# Design review: a minibinder against a CYTH domain-containing protein

The binder covered a surface of the CYTH domain-containing protein where a helix lies beside several strands and their connecting loops, presenting a mix of aliphatic, aromatic and charged side chains. All structures and outcomes here were computed, and none was tested in the laboratory.

Target sequence: MAQEIERKFLVVDDSYKQEAYSQSRIVQGYICSARGRTVRVRIRGDKGYLTIKGASNASGMSRYEWEKEISLQEAEELMKLCEPGVIDKTRYLVKSGKHTFEIDEFYGDNEGLVVAEVELKYEDESYEKPHFIGQEVTGDVRYYNSSLMKTPFCRWETL

Starting binder, 78 residues: MTPEEARRKLFEYFARENPEERYLRIYGWMEKLEEYVEDAKDSGELPPPDARVLSNRIEIKLEIIESAYEEMEELARQ

Predicted structure:
């Protein structure tokens, strides 16, 4: 079945930049976003991606995910249907044992935020944490990309 | 963004060259998205409440797209 299972963390330093074997710029918007259910357009490099996600389960780790690669031109056109604003970030990939951590460094209204993720095969799968991994924030909806569109990191201090 | 703001942006997009071609592409993508959501529901992979929420949002977008294009067409006939 099409399930995404992941855990999310903050980081304690920027050493992931030296450990990363890959990095890419991501710009994305949301055609639809309602209570954690989304239709997302993402541009990464010279390609686009169209993603449908269902709501997170009770643990906050699992949600339905469907994704289709589309051309850059198609993604740019679909961006016109997105809600105002974009998520703009660089994703760094760091190997850790048999897993890959994805560390997202955000820009714009979310500048200063860094969030790490690891995708798992099942919710209680063991994994090795890189030393830069800090507090776990799995299931904290404030850190969801779709939520950051509506309540960006720059406004969290006034809450 | 309000529905009226979205409608105005789409009106401006359609008021450029090749308005029917632009309309058919964007409307067609939203129809494909609705089909993808329905297929995921029918396969049992997407829970019906999630599919209903997404389909409703897609239908609202389809209405805005159609409304913006019809306004552009009406003004072009005047």
């Amino acid at each position: 079945m099409a399930q995404e299972i992941e855990r999310k963390f903050l980081v304690v330093d920027d050493s992931y930049k030296q450990e990363a074997y890959s990095q890419s710029r991501i710009v994305q918007g949301y055609i639809c976003s309602a209570r954690g259910r989304t239709v997302r357009v993402r541009i990464r490099g010279d390609k686009g991606y169209l993603t449908i996600k269902g709501a997170s389960n009770a643990s906050g780790m699992s949600r339905y995910e469907w994704e289709k690669e589309i051309s850059l031109q198609e993604a740019e056109e679909l961006m016109k249907l997105c809600e105002p604003g974009v998520i703009d970030k660089t994703r760094y990939l760091v190997k850790s044992g048999k897993h890959t951590f994805e560390i997202d460094e955000f820009y714009g209204d979310n500048e200063g935020l860094v969030v790490a993720e690891v995708e798992l095969k099942y919710e209680d799968e063991s994994y090795e944490k890189p030393h830069f991994i800090g507090q776990e924030v799995t299931g904290d909806v404030r850190y969801y990309n779709s939520s950051l569109m509506k309540t960006p990191f720059c406004r969290w201090e006034t809450l | 963004m309000t529905p009226e703001e979205a409608r105005r942006k789409l009106f401006e997009y359609f008021a450029r060259e090749n308005p029917e071609e632009r309309y058919l592409r964007i409307y067609g993508w939203m129809e494909k998205l609705e089909e993808y959501v329905e297929d995921a529901k029918d396969s049992g992979e997407l829970p019906p409440p999630d599919a209903r929420v997404l389909s409703n949002r897609i239908e609202i977008k389809l209405e805005i797209i159609e409304s913006a294009y019809e306004e552009m067409e009406e003004l072009a006939r005047q």

The binder's first helix met the target helix at E77 and K80. Its second ran from there across the strands to target W66 and Y64, and its third stretched from target R37 to L81. Each mutant was made from, and compared with, the working design, meaning the best one so far.

## The strand face and its borders

Y36D + D50A + L54M was predicted to diminish binding greatly. In the starting binder, Y36 lay against target W66, D50 formed a salt bridge with target R37 and a hydrogen bond to the A55 backbone, and L54 touched target R37 and T38. The mutant could not be placed reliably, and no single mutation could be blamed.

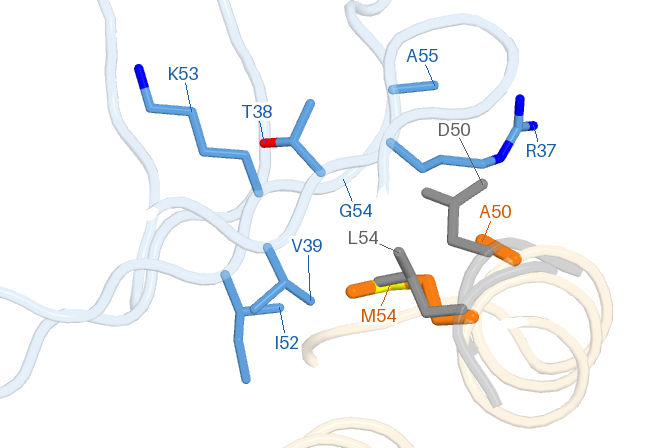
L54M and D50A overlaid on the earlier pose near target R37, T38 and A55, with old side chains gray, new ones orange and target residues blue. The close-ups each come from a single predicted structure, whose polar contacts are dashed; the text goes by what most predictions agree on, which may be fewer bonds.

W29P + Y36T + A51G was expected to reduce affinity sharply. Binder W29 had rested on target L50, I70, E74 and L78, while A51 had no steady contact. No dependable pose emerged, but proline removes the large ring and may distort the second helix, and threonine gives up the ring facing target W66.

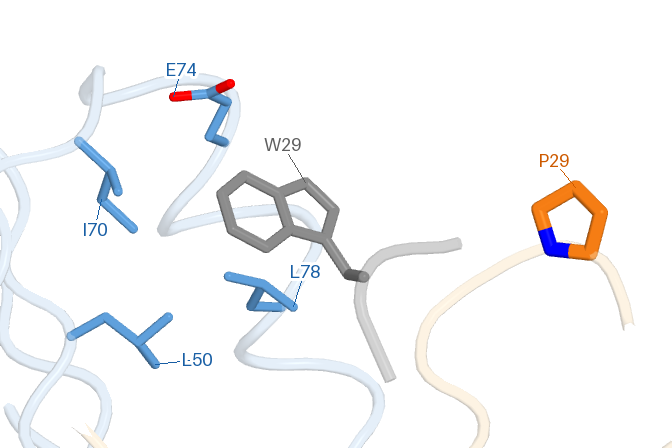
W29P overlaid on the earlier pose beside target L50, I70, E74 and L78.

Y13K + L54I + S67E was predicted to be strongly deleterious. Binder Y13 had hydrogen-bonded to target E77 and leaned on K80, whereas lysine bonded to the K80 backbone. Binder I54 kept target R37 but lost T38, and position 67 stayed off the interface. A new salt bridge from binder R57 to target E83 apparently did not compensate.

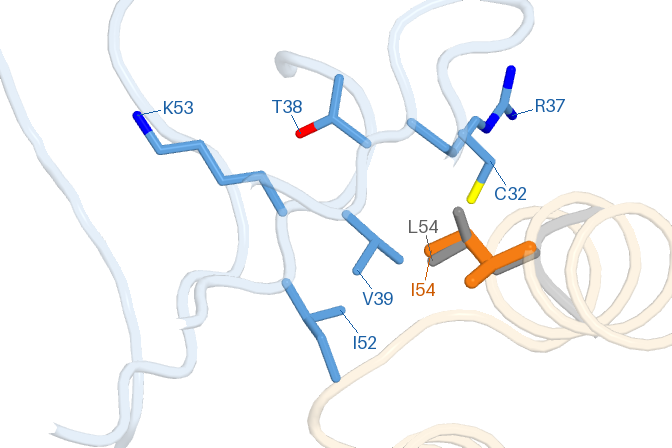
L54I with target R37, T38 and V39.

P49E was predicted to boost binding. The proline had no steady partner, while glutamate just reached target R35 and R37, and binder V37 eased away from target I52. Such light contact suggests that attraction to the arginines mattered more than packing. This mutant became the working design.

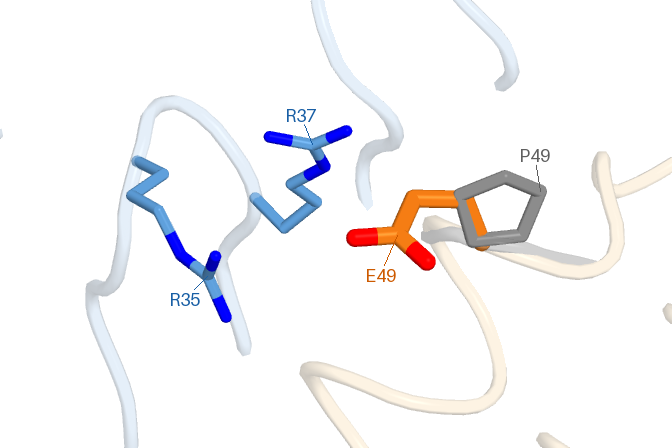
P49E beside target R35 and R37.

Y13N + L46P was expected to reduce affinity greatly. It replaced the binder's tyrosine at target E77 and K80 and its loop leucine at target Y64. The resulting pose was uncertain, though asparagine may have been too short and proline may have reshaped the loop.

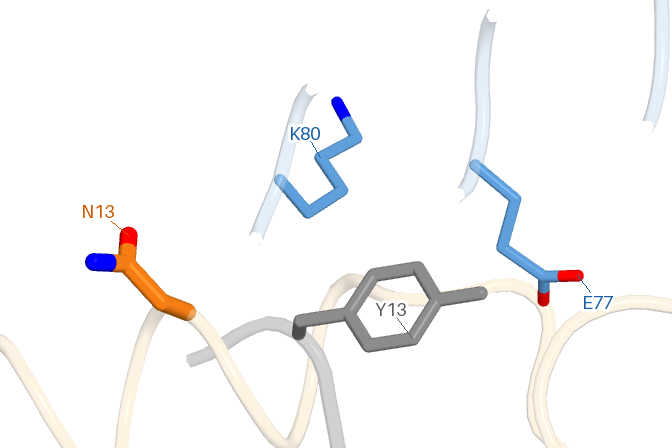
Y13N overlaid on the earlier pose near target E77 and K80.

## Around target R37 and W66

Y36D + D50W was predicted to be highly deleterious. The binder gave up both the ring against target W66 and the carboxylate paired with target R37. With no trustworthy pose, crowding by the tryptophan remained only a possibility.

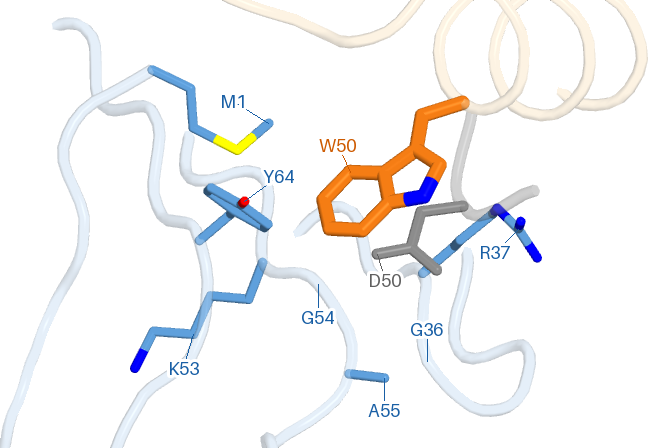
D50W among target R37, G54, A55 and Y64.

E49K + D50L was predicted to diminish binding severely. Both binder acids near target R37 were removed, and one became a positive charge. Repulsion and the lost salt bridge were plausible causes, although the mutant's position could not be settled.

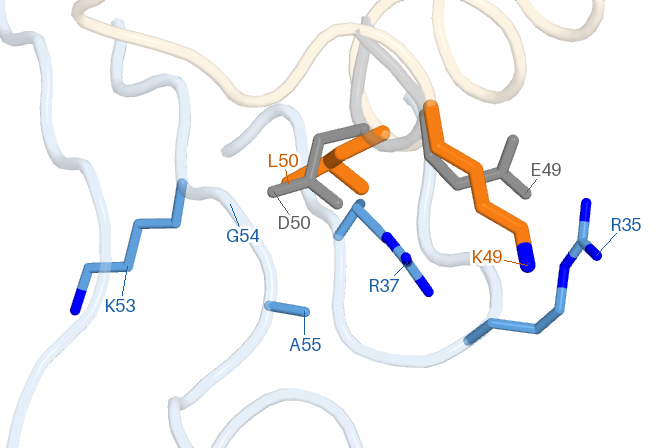
D50L and E49K overlaid on the earlier pose near target R35, R37 and A55.

W29L + Y36F + A40L was expected to reduce affinity substantially. Binder L29 touched target E74, E77 and L78 but no longer reached L50 or I70. F36 and L40 kept their partners and added target K68 and W66, respectively. These extra surface contacts seemed a poor exchange for the tryptophan's reach, though the effects were not separated.

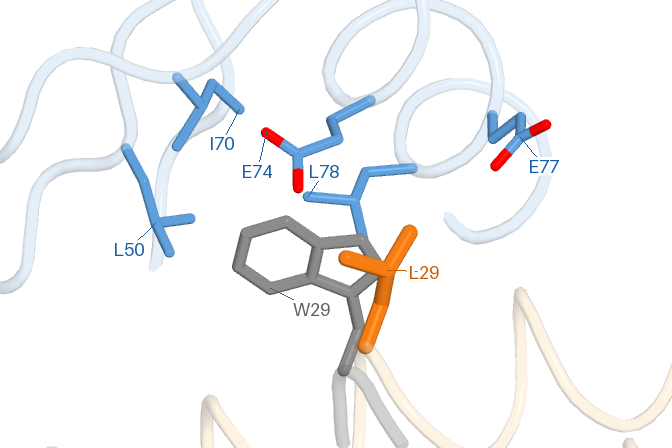
W29L with target L50, I70, E74, E77 and L78.

D50E alone was predicted to diminish binding greatly. Glutamate formed salt bridges with target R35 and R37, but the hydrogen bond to the target A55 backbone disappeared. Charge was evidently not enough: the shorter aspartate probably held its carboxylate where it could serve both arginine and backbone.

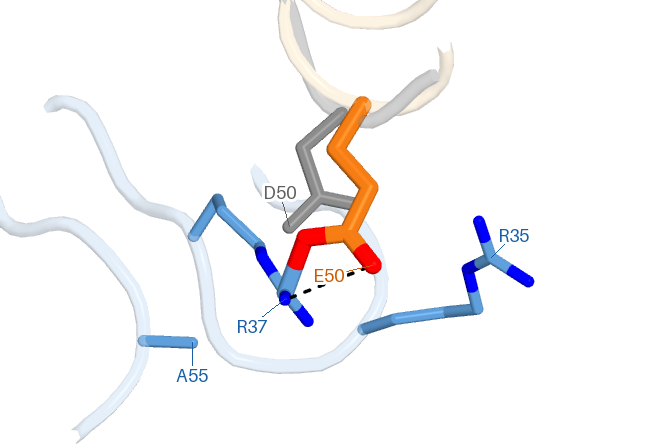
D50E near target R35, R37 and A55, with the old binder overlaid on the new pose.

D50L + R57D was predicted to be strongly deleterious. Binder L50 still touched target R37 but could make neither polar bond. Position 57 left target C32 and A34 to pair with R37. The binder shifted and its Y13 lost the hydrogen bond to target E77, so relocating the acid did not preserve the interface.

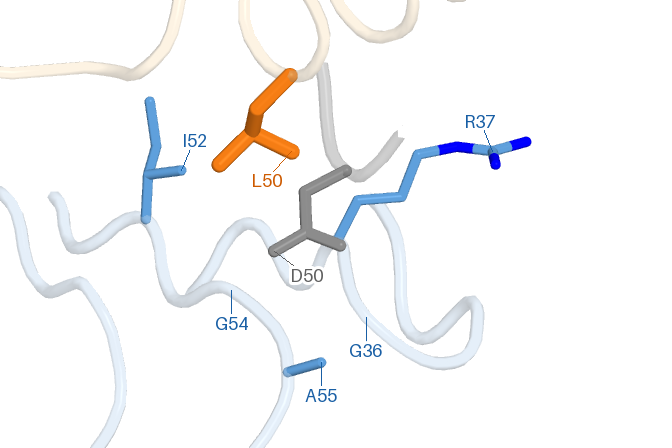
D50L beside target R37, G54 and A55.

## The pocket between helix and strands

W29P + Y36D was expected to reduce affinity drastically. The binder adopted a different pose, with P29 against target Y144 and D36 close to the like charges of target E6, E102 and E119. Losing both aromatic side chains may have left the second helix unable to hold its site.

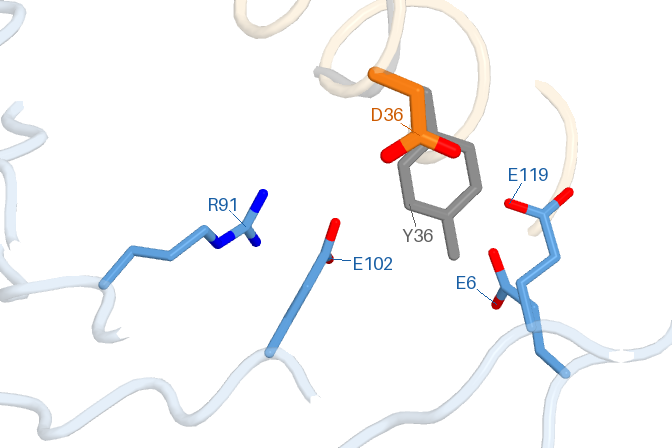
Y36D near target E6, E102 and E119, with the old binder overlaid on the new pose.

W29P alone was predicted to diminish binding. Of the tryptophan's partners, proline kept only target L78, and binder R25 lost its salt bridge to target E77. The penalty was milder than with Y36D included, suggesting that the aspartate had added harm in that setting.

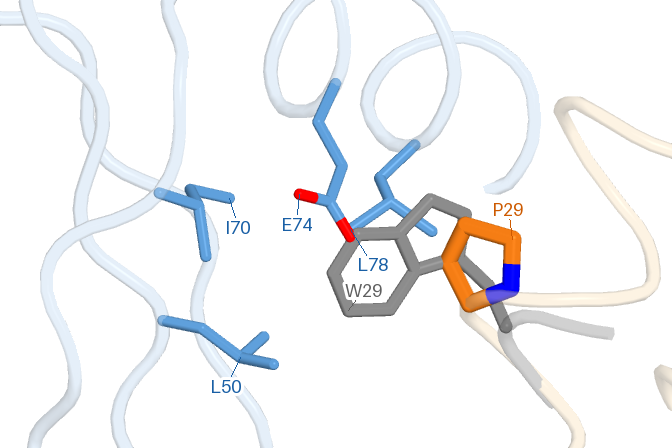
W29P with target L50, I70, E74 and L78.

M1W + W29L was predicted to be highly deleterious. Binder W1 retained target P84 but lost E83, while L29 again fell short of target L50 and I70. Leucine probably underfilled the pocket, but the terminal mutation may have shared the cost.

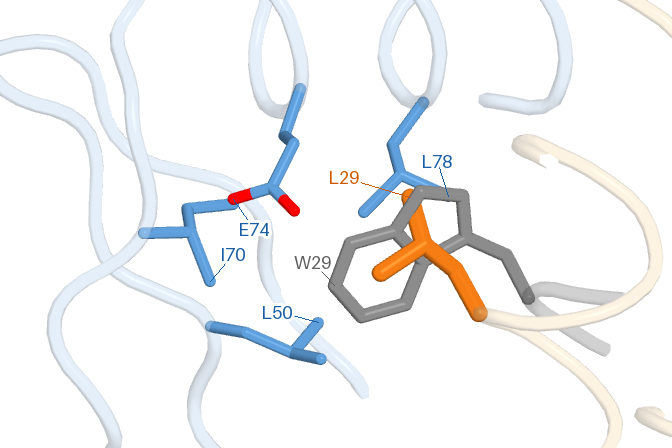
W29L facing target L50, I70, E74 and L78.

## The nonpolar surfaces at target L81, I52 and W66

L10I + V37M was expected to enhance affinity. Both original side chains had only grazed the target. Now I10 sat against target L81 and M37 against target I52, which binder L33 also reached. Fuller hydrophobic packing was the likely reason, and the pair entered the working design together.

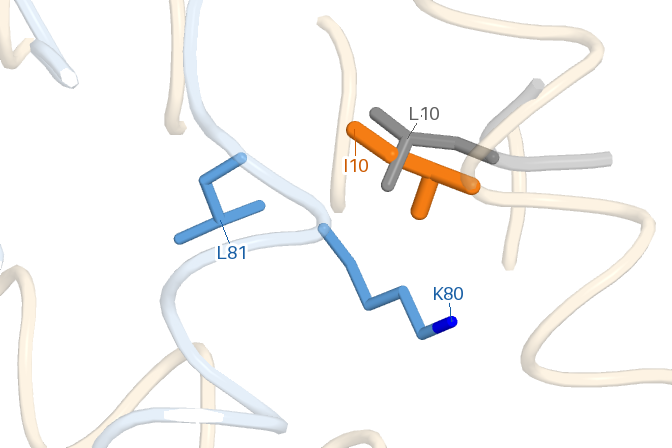
L10I beside target K80 and L81.

A6L + I10L + Y36S was predicted to be beneficial. Binder L6 reached target L81, which alanine had not, and the restored L10 also touched it. S36 stayed against target W66, joined by binder K32 and L33, perhaps because serine left them room. Binder W29 gained a hydrogen bond to target E74, while the third helix shed some contacts. All three mutations were carried forward, their separate contributions unknown.

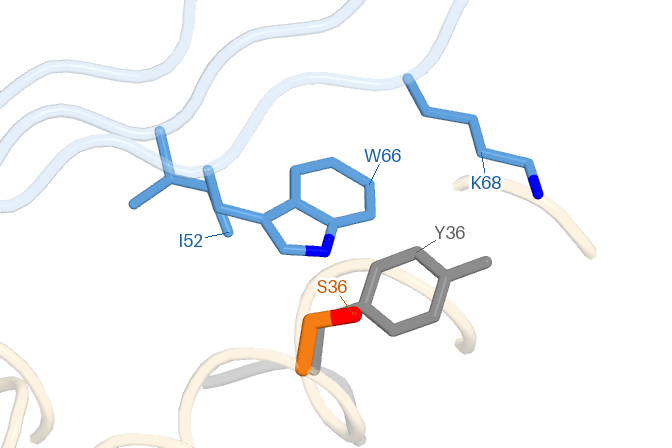
Y36S with target I52, W66 and K68.

W29A + M37V was predicted to diminish binding greatly. Alanine kept only target L78, losing L50, K68, I70 and the hydrogen bond to E74. Binder V37 still touched target I52, so the emptied pocket seemed the likelier cause.

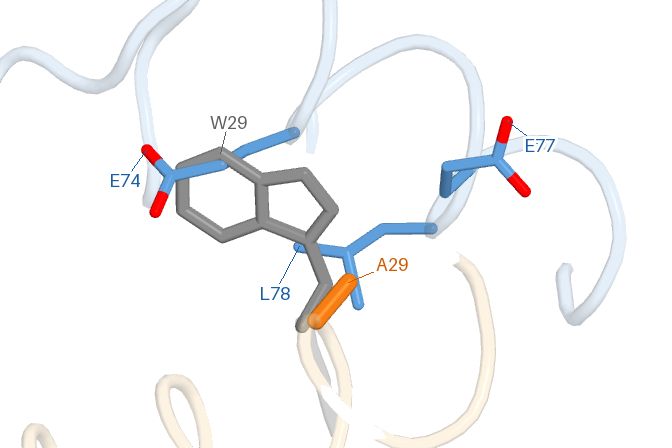
W29A near target E74, E77 and L78, with the old binder overlaid on the new pose.

L33F + L54I was expected to reduce affinity sharply. Binder F33 kept target V39 and I52 but lost L50 and W66, and I54 again missed target T38. Both replacements were hydrophobic, which pointed to shape as the problem.

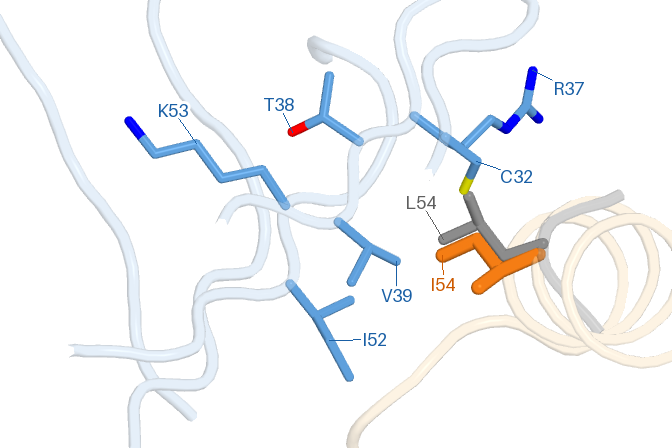
L54I among target R37, T38, V39 and I52.

Y27R + S36E was predicted to be neutral. Binder position 27 had no steady contact before or after. E36 added a hydrogen bond to target W66 while binder L33 lost touch with that ring, possibly an even trade. The working design was retained.

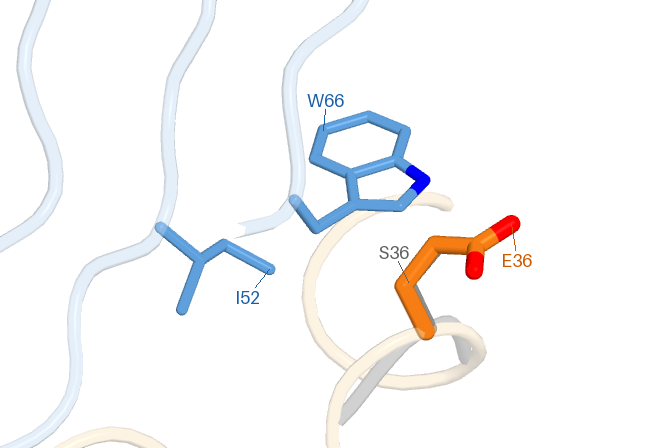
S36E beside target I52 and W66.

## The whole interface

The best design carried A6L + Y36S + V37M + P49E, a combination predicted to boost binding greatly over the start.

Final sequence: MTPEELRRKLFEYFARENPEERYLRIYGWMEKLEESMEDAKDSGELPPEDARVLSNRIEIKLEIIESAYEEMEELARQ

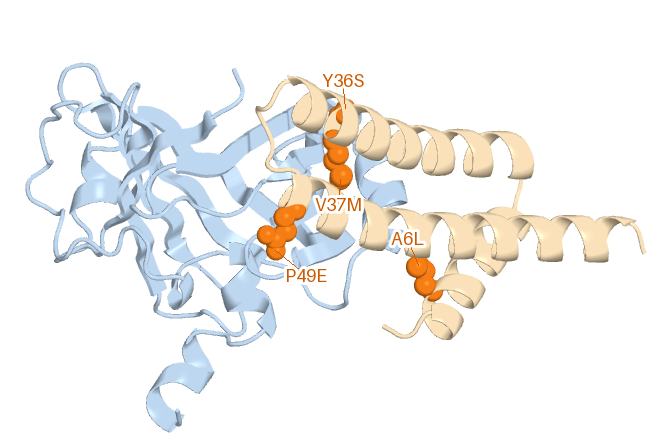
The final complex, with the target pale blue, the binder pale orange and side chains that differ from the start as orange spheres.

The predictions favored tryptophan at binder position 29, spanning the target's helix and strands, and aspartate at 50, engaging both target R37 and the A55 backbone, with glutamate at 49 alongside. Around these they favored nonpolar coverage: binder L6 and L10 on target L81, M37 on target I52, and leucines at 33 and 54 on the strands. Binder Y13 was best left against target E77 and K80. The evidence for these surrounding positions came only from combined mutations. Position 36 did not need a ring, accepting serine or glutamate beside target W66.

The predictions argued against proline or other smaller residues at binder position 29, and against replacing D50, even with glutamate. Less certainly, they disfavored aspartate at 36, lysine at 49, phenylalanine at 33 and isoleucine at 54.